The starting design is a nanobody (VHH) that sits against a STAS/SEC14 domain-containing protein from Sphingomonas, laying its CDR3 loop along a target strand and the neighbouring helix. All structures and outcomes here are computed rather than measured, so real binding may differ.

Target sequence: MYSITTEPARKLVRLKLMGMLSREQVAALYHEEHLAIRAMHCRPGDHLCIVDLTECPLQLQDVANAFQLGIKSDAKAKRLAMFTGQALGRMQARRIARERDEVMIFERREEAEAWLFADEARSAA

Starting design: QVQLVESGGGSVQAGGSLRLSCAASGNIRRIKAYGWFRQAPGKEREGVAALLVWNGKTYYADSVKGRFTVSLDNAKNTVYLQMNSLKPEDTALYYCAALRGAATSGLLDPEEYDYWGQGTQVTVSA

Computed backbone of the complex, before any changes:
């Protein structure tokens, strides 16, 4: 299962993954994410993304492969943060997203948000 | 493509100091972390120090805490390792590494890093 919400004022996509996903759910996730990004009228590299993996166990290899394929066609975020307290979950996420230079993976939501919104903090200063 | 060129290695007596430099060039804008690693003969490569670029946070192996300092000069795209109070067990080939791909908090793990320099030898005599 997954959920997608947006905050258009921040050009932000919030994604949460929960439980074991199927290949069909991964395909649906990327399609829904694409529509959400388009609805915010973002250009490639404009949007921010945060992915909550705290309820996402290790996925089977065929599902991990489906994520890797989806990343190739996905709109590149300005920054994409993922977080989970599970070390093995962070290792799998890194392997899936290894070549994506907009991605960072954290233990805690607070660290992820600090990095993700660093430009806002810099401008407010 | 990212190129890393180390310099500053050499021989020094125990208790001495050395400063290693690593000049980064190429597609370096999105580098997330720099790391210093070392490998002694017959041993596995180990993390020594790392720096996370976006917030300047630094990480050190327990064996070098308080003696070594990593820093970044953004204007020169150069990473430094200041090594003080050197010991014979610090003798190794030292490598600079850069992480450009997806990053985690495991910044002293050599498997996290994408680009590597050729290394510079540090020899500490008793």
């Amino acid at each position: 299962m997954y959920s997608i919400t947006t905050e258009p004022a921040r050009k932000l996509v919030r994604l949460k993954l929960m439980g074991m996903l199927s290949r069909e759910q991964v395909a649906a996730l990327y399609h829904e994410e694409h529509l959400a990004i388009r609805a915010m009228h973002c250009r490639p590299g404009d949007h921010l993304c945060i992915v909550d993996l705290t309820e996402c166990p290790l996925q089977l290899q065929d599902v991990a492969n489906a994520f890797q394929l989806g990343i190739k066609s996905d709109a590149k975020a300005k920054r994409l943060a993922m977080f989970t307290g599970q070390a093995l979950g962070r290792m799998q996420a890194r392997r899936i997203a290894r070549e994506r230079d907009e991605v960072m993976i954290f233990e805690r939501r607070e660290e992820a948000e600090a990095w993700l919104f660093a430009d806002e903090a810099r401008s407010a200063a | 493509q990212v190129q890393l060129v180390e310099s500053g290695g050499g021989s020094v007596q125990a208790g001495g100091s050395l400063r290693l430099s690593c000049a980064a060039s190429g597609n370096i804008r999105r580098i997330k972390a720099y790391g210093w690693f070392r490998q002694a003969p017959g041993k596995e490569r180990e993390g020594v120090a790392a720096l996370l670029v976006w917030n300047g946070k630094t990480y050190y192996a327990d064996s070098v805490k308080g003696r070594f300092t990593v820093s970044l000069d953004n204007a020169k795209n150069t990473v430094y390792l200041q090594m003080n109070s050197l010991k014979p067990e610090d003798t190794a080939l030292y490598y600079c590494a850069a992480l450009r791909g997806a990053a985690t908090s495991g910044l002293l793990d050599p498997e996290e890093y994408d680009y590597w320099g050729q290394g510079t030898q540090v020899t500490v005599s008793a």

Residues are numbered sequentially along each chain, not by an antibody scheme. In CDR3, the backbone of A102 hydrogen-bonds to target R94, R98 and R100, and that of A103 pairs with target strand residues V103 and I105. Binder T104 rests on target R94 and I105, while binder E112 forms a salt bridge with target R94. Binder R30, K32 and R100 gather around target D101, and W54 in CDR2 lies against target M104, A114, W115 and A118.

Candidate 1 changes A to M at position 103, and predicted affinity decreases sharply. The alanine pairs with the target strand and sits against target M104, whereas the methionine variant cannot be placed reliably. A long side chain probably does not fit where the backbones come so close.

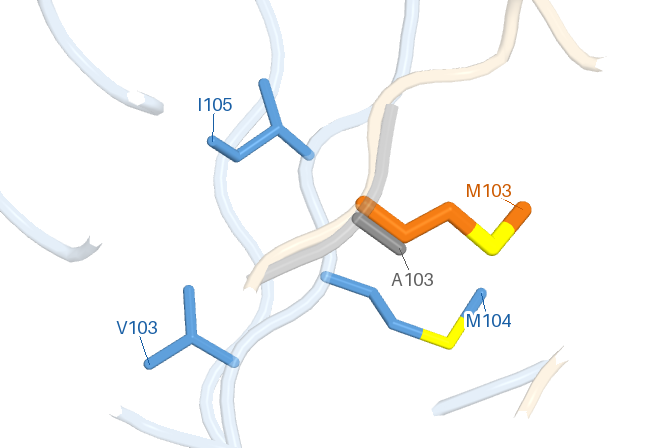
A to M at position 103, with the old side chain in gray, the new one in orange, and target V103, M104 and I105 in blue. Here and below, any dashes link polar atoms that lie close in one sampled model; a bond that most other predictions lack is treated as absent in the text.

Candidate 2, T to K at position 104, is expected to hurt greatly. The threonine lies against target R94 and I105, and with lysine the model finds no dependable binding arrangement. A long, positive side chain may be unwelcome beside the arginines of the target helix.

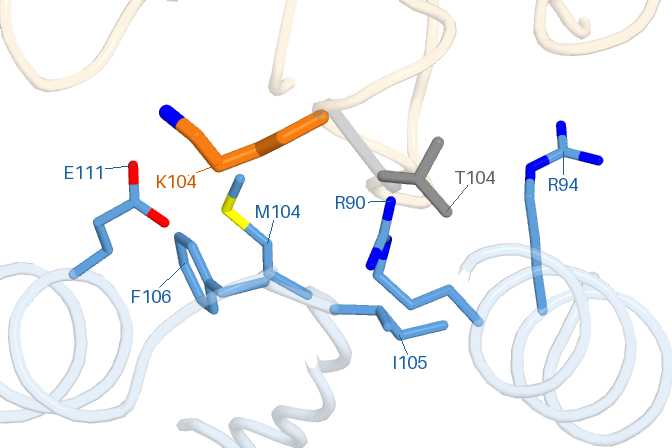
T to K at position 104, laid onto the earlier design's pose near target R90, R94, I105 and F106.

Candidate 3 changes L to V at position 99 in CDR3, and predicted affinity increases. Either residue only grazes target R94, but binder D114 gains a salt bridge with that arginine. The benefit may be indirect, with the shorter, branched side chain letting the loop settle differently. V99 is carried forward.

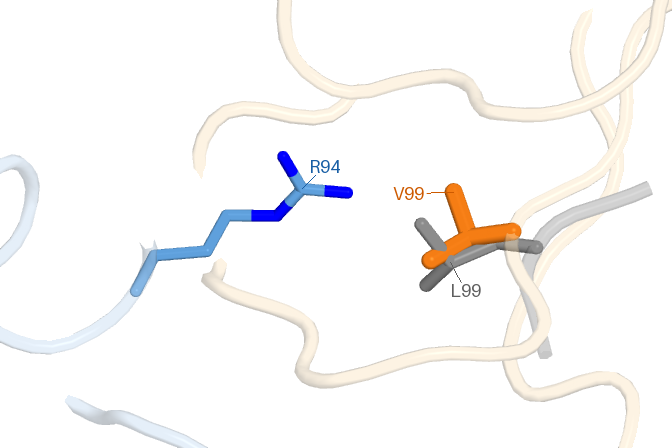
L to V at position 99, beside target R94.

Candidate 4 combines G to E at position 101, A to Y at position 102 and S to N at position 105, all in CDR3. By the model, it is much less likely to bind. Beforehand, G101 skims the target loop around R98, A102 nestles against target A97, R98 and V103, and S105 brushes target I105 and E107. The variant has no trustworthy placement. Crowding is plausible, but the blame cannot be assigned from this candidate alone.

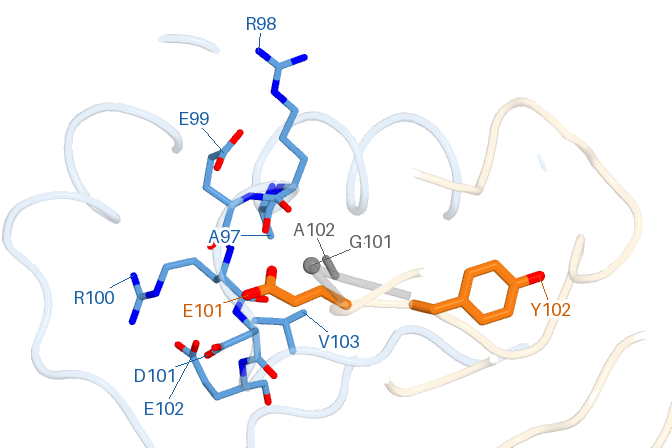
A to Y at position 102 and G to E at position 101, laid onto the earlier design's pose beside target A97 through V103.

Candidate 5 makes only the change from G to E at position 101, which is predicted to weaken binding severely. Glycine lightly touches target R98, R100, D101 and V103, and glutamate leaves the docking uncertain. This mutation is thus damaging by itself, perhaps because it is too large for the space or brings negative charge close to target D101.

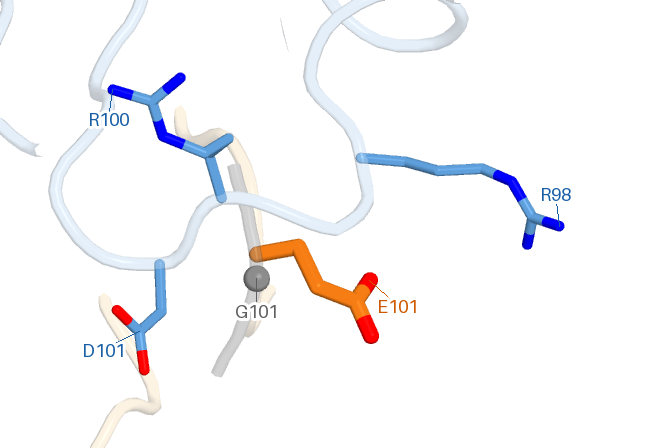
G to E at position 101, with target R98, R100 and D101.

Candidate 6, E to V at position 112 in CDR3, is expected to help. Valine gives up the salt bridge to target R94 but keeps the backbone hydrogen bond to it. Elsewhere, binder S105 gains a hydrogen bond to target R90 and backbone pairing with target I105, which may outweigh the lost charge pair. The best design so far now carries V99 and V112.

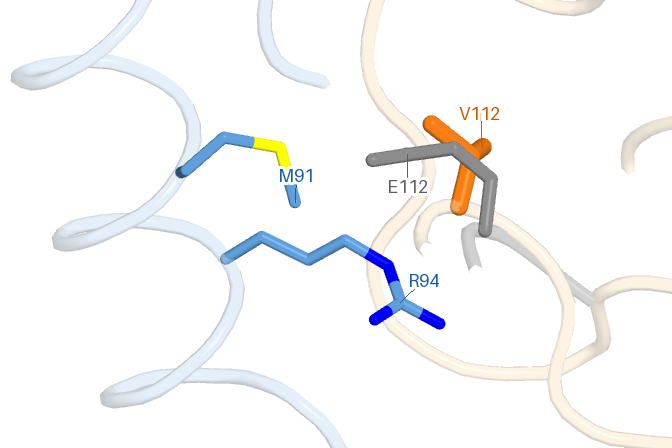
E to V at position 112, near target M91 and R94.

Candidate 7 changes G to S at position 101, and predicted affinity decreases steeply. Like glycine, the serine makes only glancing contact with the target loop. Binder A102, however, loses its packing against target R98 and its backbone bond to target R100, and binder A103 no longer pairs with target V103. In this setting, the serine seems to displace its neighbours without forming bonds of its own.

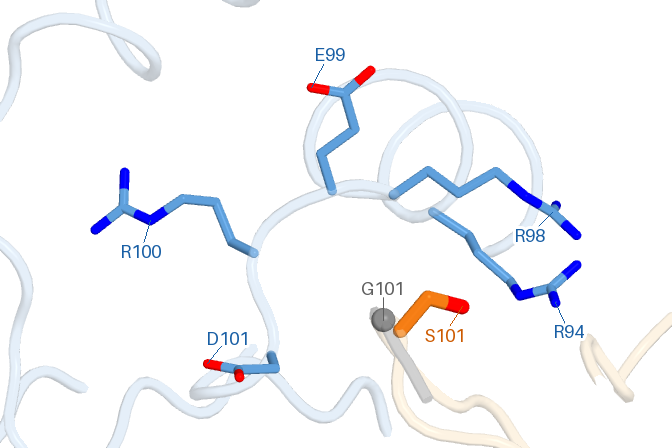
G to S at position 101, with target R94, R98, R100 and D101.

Candidate 8 combines I to T at position 28, G to S at position 101 and V to E at position 112, and is predicted to strengthen binding. The nanobody shifts on the target. Where glycine made little contact, S101 now hydrogen-bonds to target R94 and to the backbone of target R100 and V103, and E112 restores the salt bridge with target R94. Position 28, in CDR1, has no lasting target contact before or after.

In the shifted pose, binder A102 lies against target M104 and pairs with the backbone of target I105, on which binder A103 also rests. Binder W54 leaves target M104, binder R100 loses its salt bridge to target D101, and binder A102 loses its bond to target R94. Since serine alone fares badly in candidate 7, its fit appears to depend on T28, E112 or both. All three mutations are carried forward, together with V99.

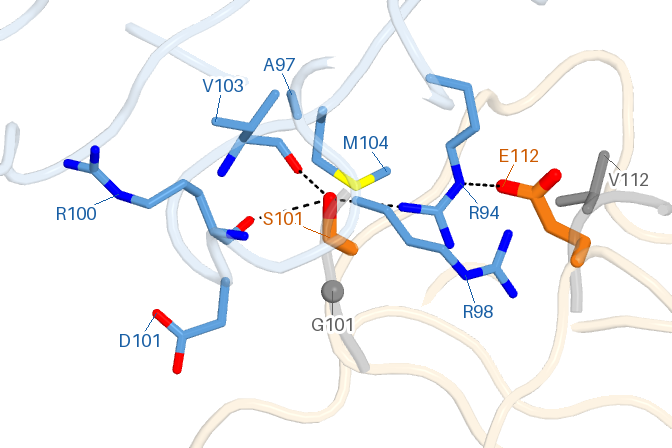
G to S at position 101 and V to E at position 112, with target R94, R98, R100 and V103.

Candidate 9 changes S to G at position 101, S to P at position 105 and G to S at position 106. Together they are expected to hurt badly. Glycine loses the hydrogen bonds of S101, proline gives up the bond from S105 to target R90 and its packing against target E107, and position 106 still makes no stable contact. Binder A102 and A103 lose their new strand contacts, while some earlier contacts return, including binder W54 with target M104. This suggests a slide back toward the previous pose, though no single mutation is isolated.

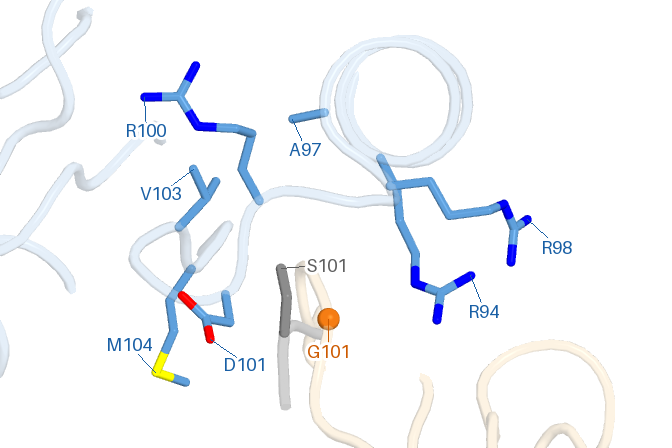
S to G at position 101, with target R94, R100, V103 and M104.

With V to T at position 99, S to E at position 101 and S to D at position 105, candidate 10 is far less likely to bind, by the model. V99 only brushes target R94, but both replaced serines hydrogen-bond to the target, and no reliable complex emerges for the variant. Glutamate at 101 is a likely contributor, given candidate 5, although the other mutations may share the blame.

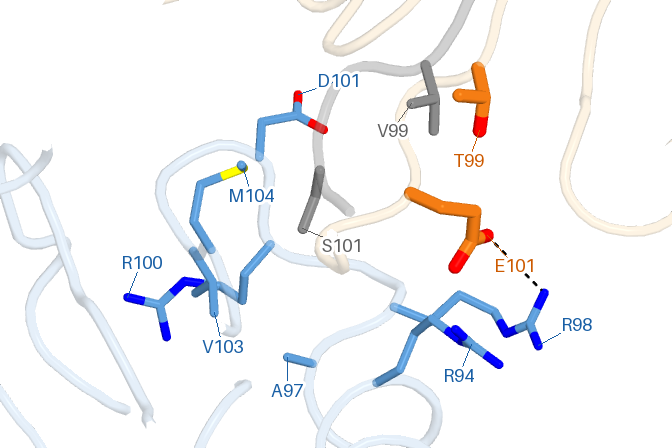
S to E at position 101 and V to T at position 99, with target R94, R98, R100 and D101.

Candidate 11, D to F at position 114 in CDR3, is predicted to weaken binding. In the best design so far, the aspartate forms a salt bridge with target R98. Phenylalanine finds no lasting contact, and binder E112 loses its backbone hydrogen bond to target R94. An acid seems to suit this arginine-rich surface better than an aromatic ring does.

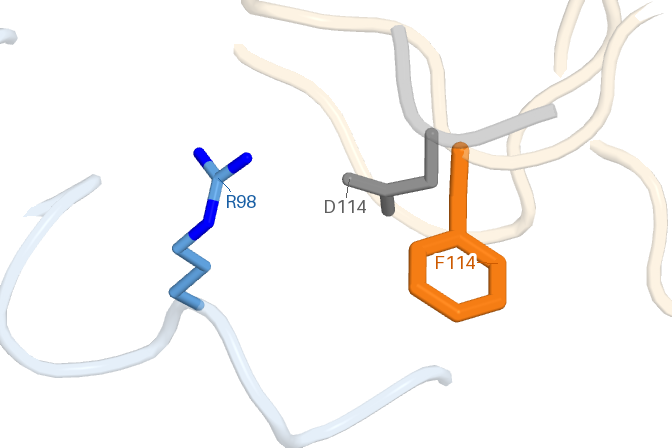
D to F at position 114, beside target R98.

Candidate 12 changes R to K at position 30, W to Y at position 54 and R to L at position 100, and predicted affinity decreases. K30 keeps the salt bridge to target D101 and stays near the like charge of target K76. Y54 still contacts target W115 but trades target A114 and A118 for M104 and F106. L100 lies against target D101, which the arginine only grazed. Binder S101 gains packing against target R98 but loses its bond to target R100, and binder A102 and S105 part from target M104 and E107, respectively. Reduced cover of the target helix or a loosened CDR3 could be responsible, but the mutations are not tested separately.

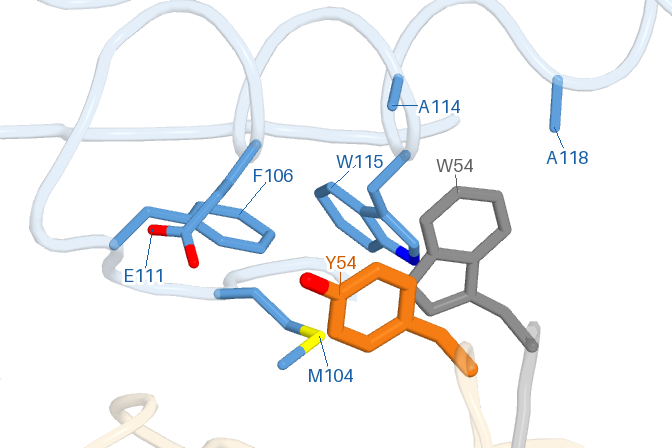
W to Y at position 54, with target M104, F106, A114, W115 and A118.

Candidate 13 brings together V to L at position 99, S to G at position 101 and S to P at position 105, with a large decrease in predicted affinity. Leucine, like valine, hardly reaches target R94. Proline settles against target F106, but the hydrogen bonds of both serines disappear, as do contacts of binder A102 and A103 with the target strand. Regained contacts, such as the salt bridge from binder R100 to target D101, apparently do not compensate. The resemblance to candidate 9 points to the shared mutations at 101 and 105 without distinguishing between them.

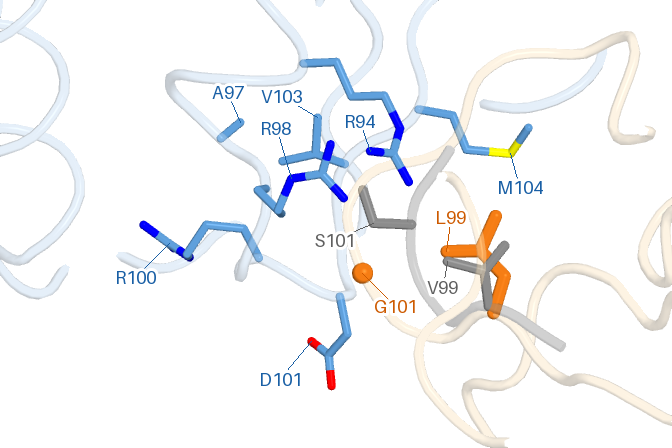
S to G at position 101 and V to L at position 99, with target R94, R98, R100 and V103.

Candidate 14, S to W at position 101, is expected to hurt severely. The serine hydrogen-bonds to target R94, R100 and V103, while the tryptophan variant cannot be docked with confidence. A site that can hold glycine or serine probably has no room for an indole ring.

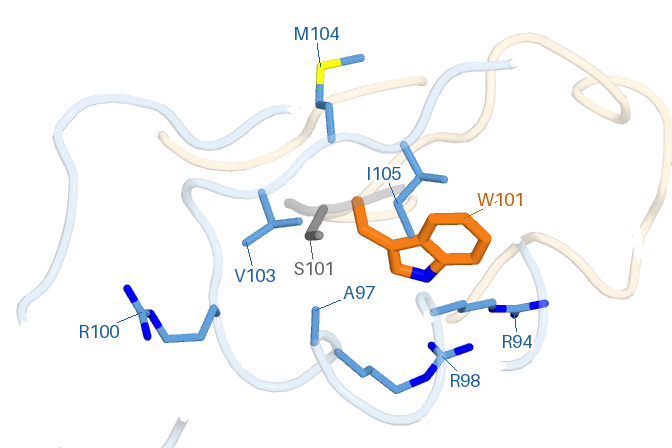
S to W at position 101, with target R94, A97, R98, R100 and V103.

Candidate 15 changes T to K at position 104, now in the shifted pose, and is predicted to weaken binding greatly. Threonine pairs its backbone with target I105 and rests against target F106, whereas lysine only skims target R90, M91 and I105. Binder R100 regains its salt bridge with target D101, but binder S101 loses its bonds to the target backbone and binder A102 leaves target M104. As in candidate 2, length and positive charge near the target arginines are plausible causes.

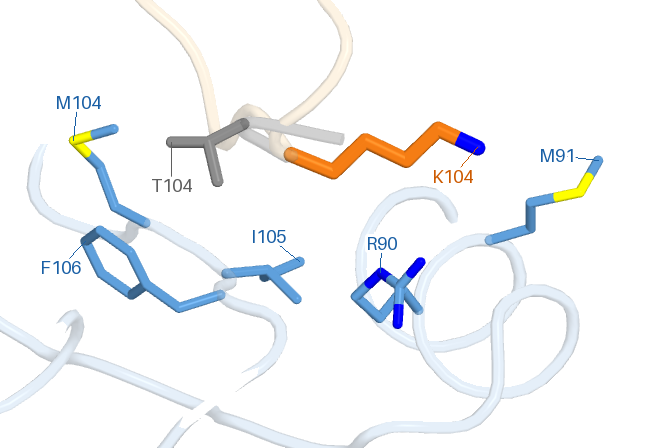
T to K at position 104, with target R90, M91, I105 and F106.

The best design overall is candidate 8, which by the model is far more likely to bind than the starting design. It carries I to T at position 28, L to V at position 99 and G to S at position 101, with position 112 back at its original glutamate.

Final design: QVQLVESGGGSVQAGGSLRLSCAASGNTRRIKAYGWFRQAPGKEREGVAALLVWNGKTYYADSVKGRFTVSLDNAKNTVYLQMNSLKPEDTALYYCAAVRSAATSGLLDPEEYDYWGQGTQVTVSA

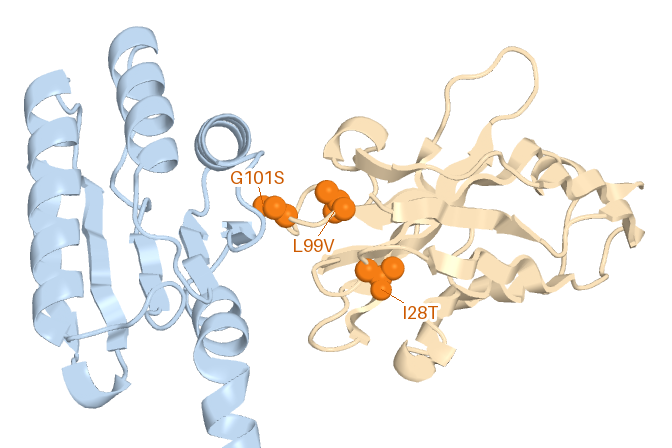
The whole final complex, with the target in pale blue, the binder in pale orange and the side chains that differ from the start as orange spheres.

Against this target, the predictions favor a CDR3 whose small residues bring its backbone alongside target V103 to F106. That means alanines at binder positions 102 and 103, threonine at 104, and serine at 105 to reach target R90. Position 101 needs to be small, and serine is favored there only in the company of T28 and E112, where it bonds to the target backbone. Valine is preferred to leucine at 99.

Around this core, the predictions favor an acid at binder position 114 facing target R98. Binder E112 pairs with target R94, although valine does better there when position 101 is glycine. The favored design also keeps R30 and K32 at target D101 and W54 against the target helix around W115, though none of these is tested alone. The changes to avoid are long or bulky side chains at positions 101 to 104, including glutamate at 101 and lysine at 104, phenylalanine at 114, and glycine at 101 combined with proline at 105.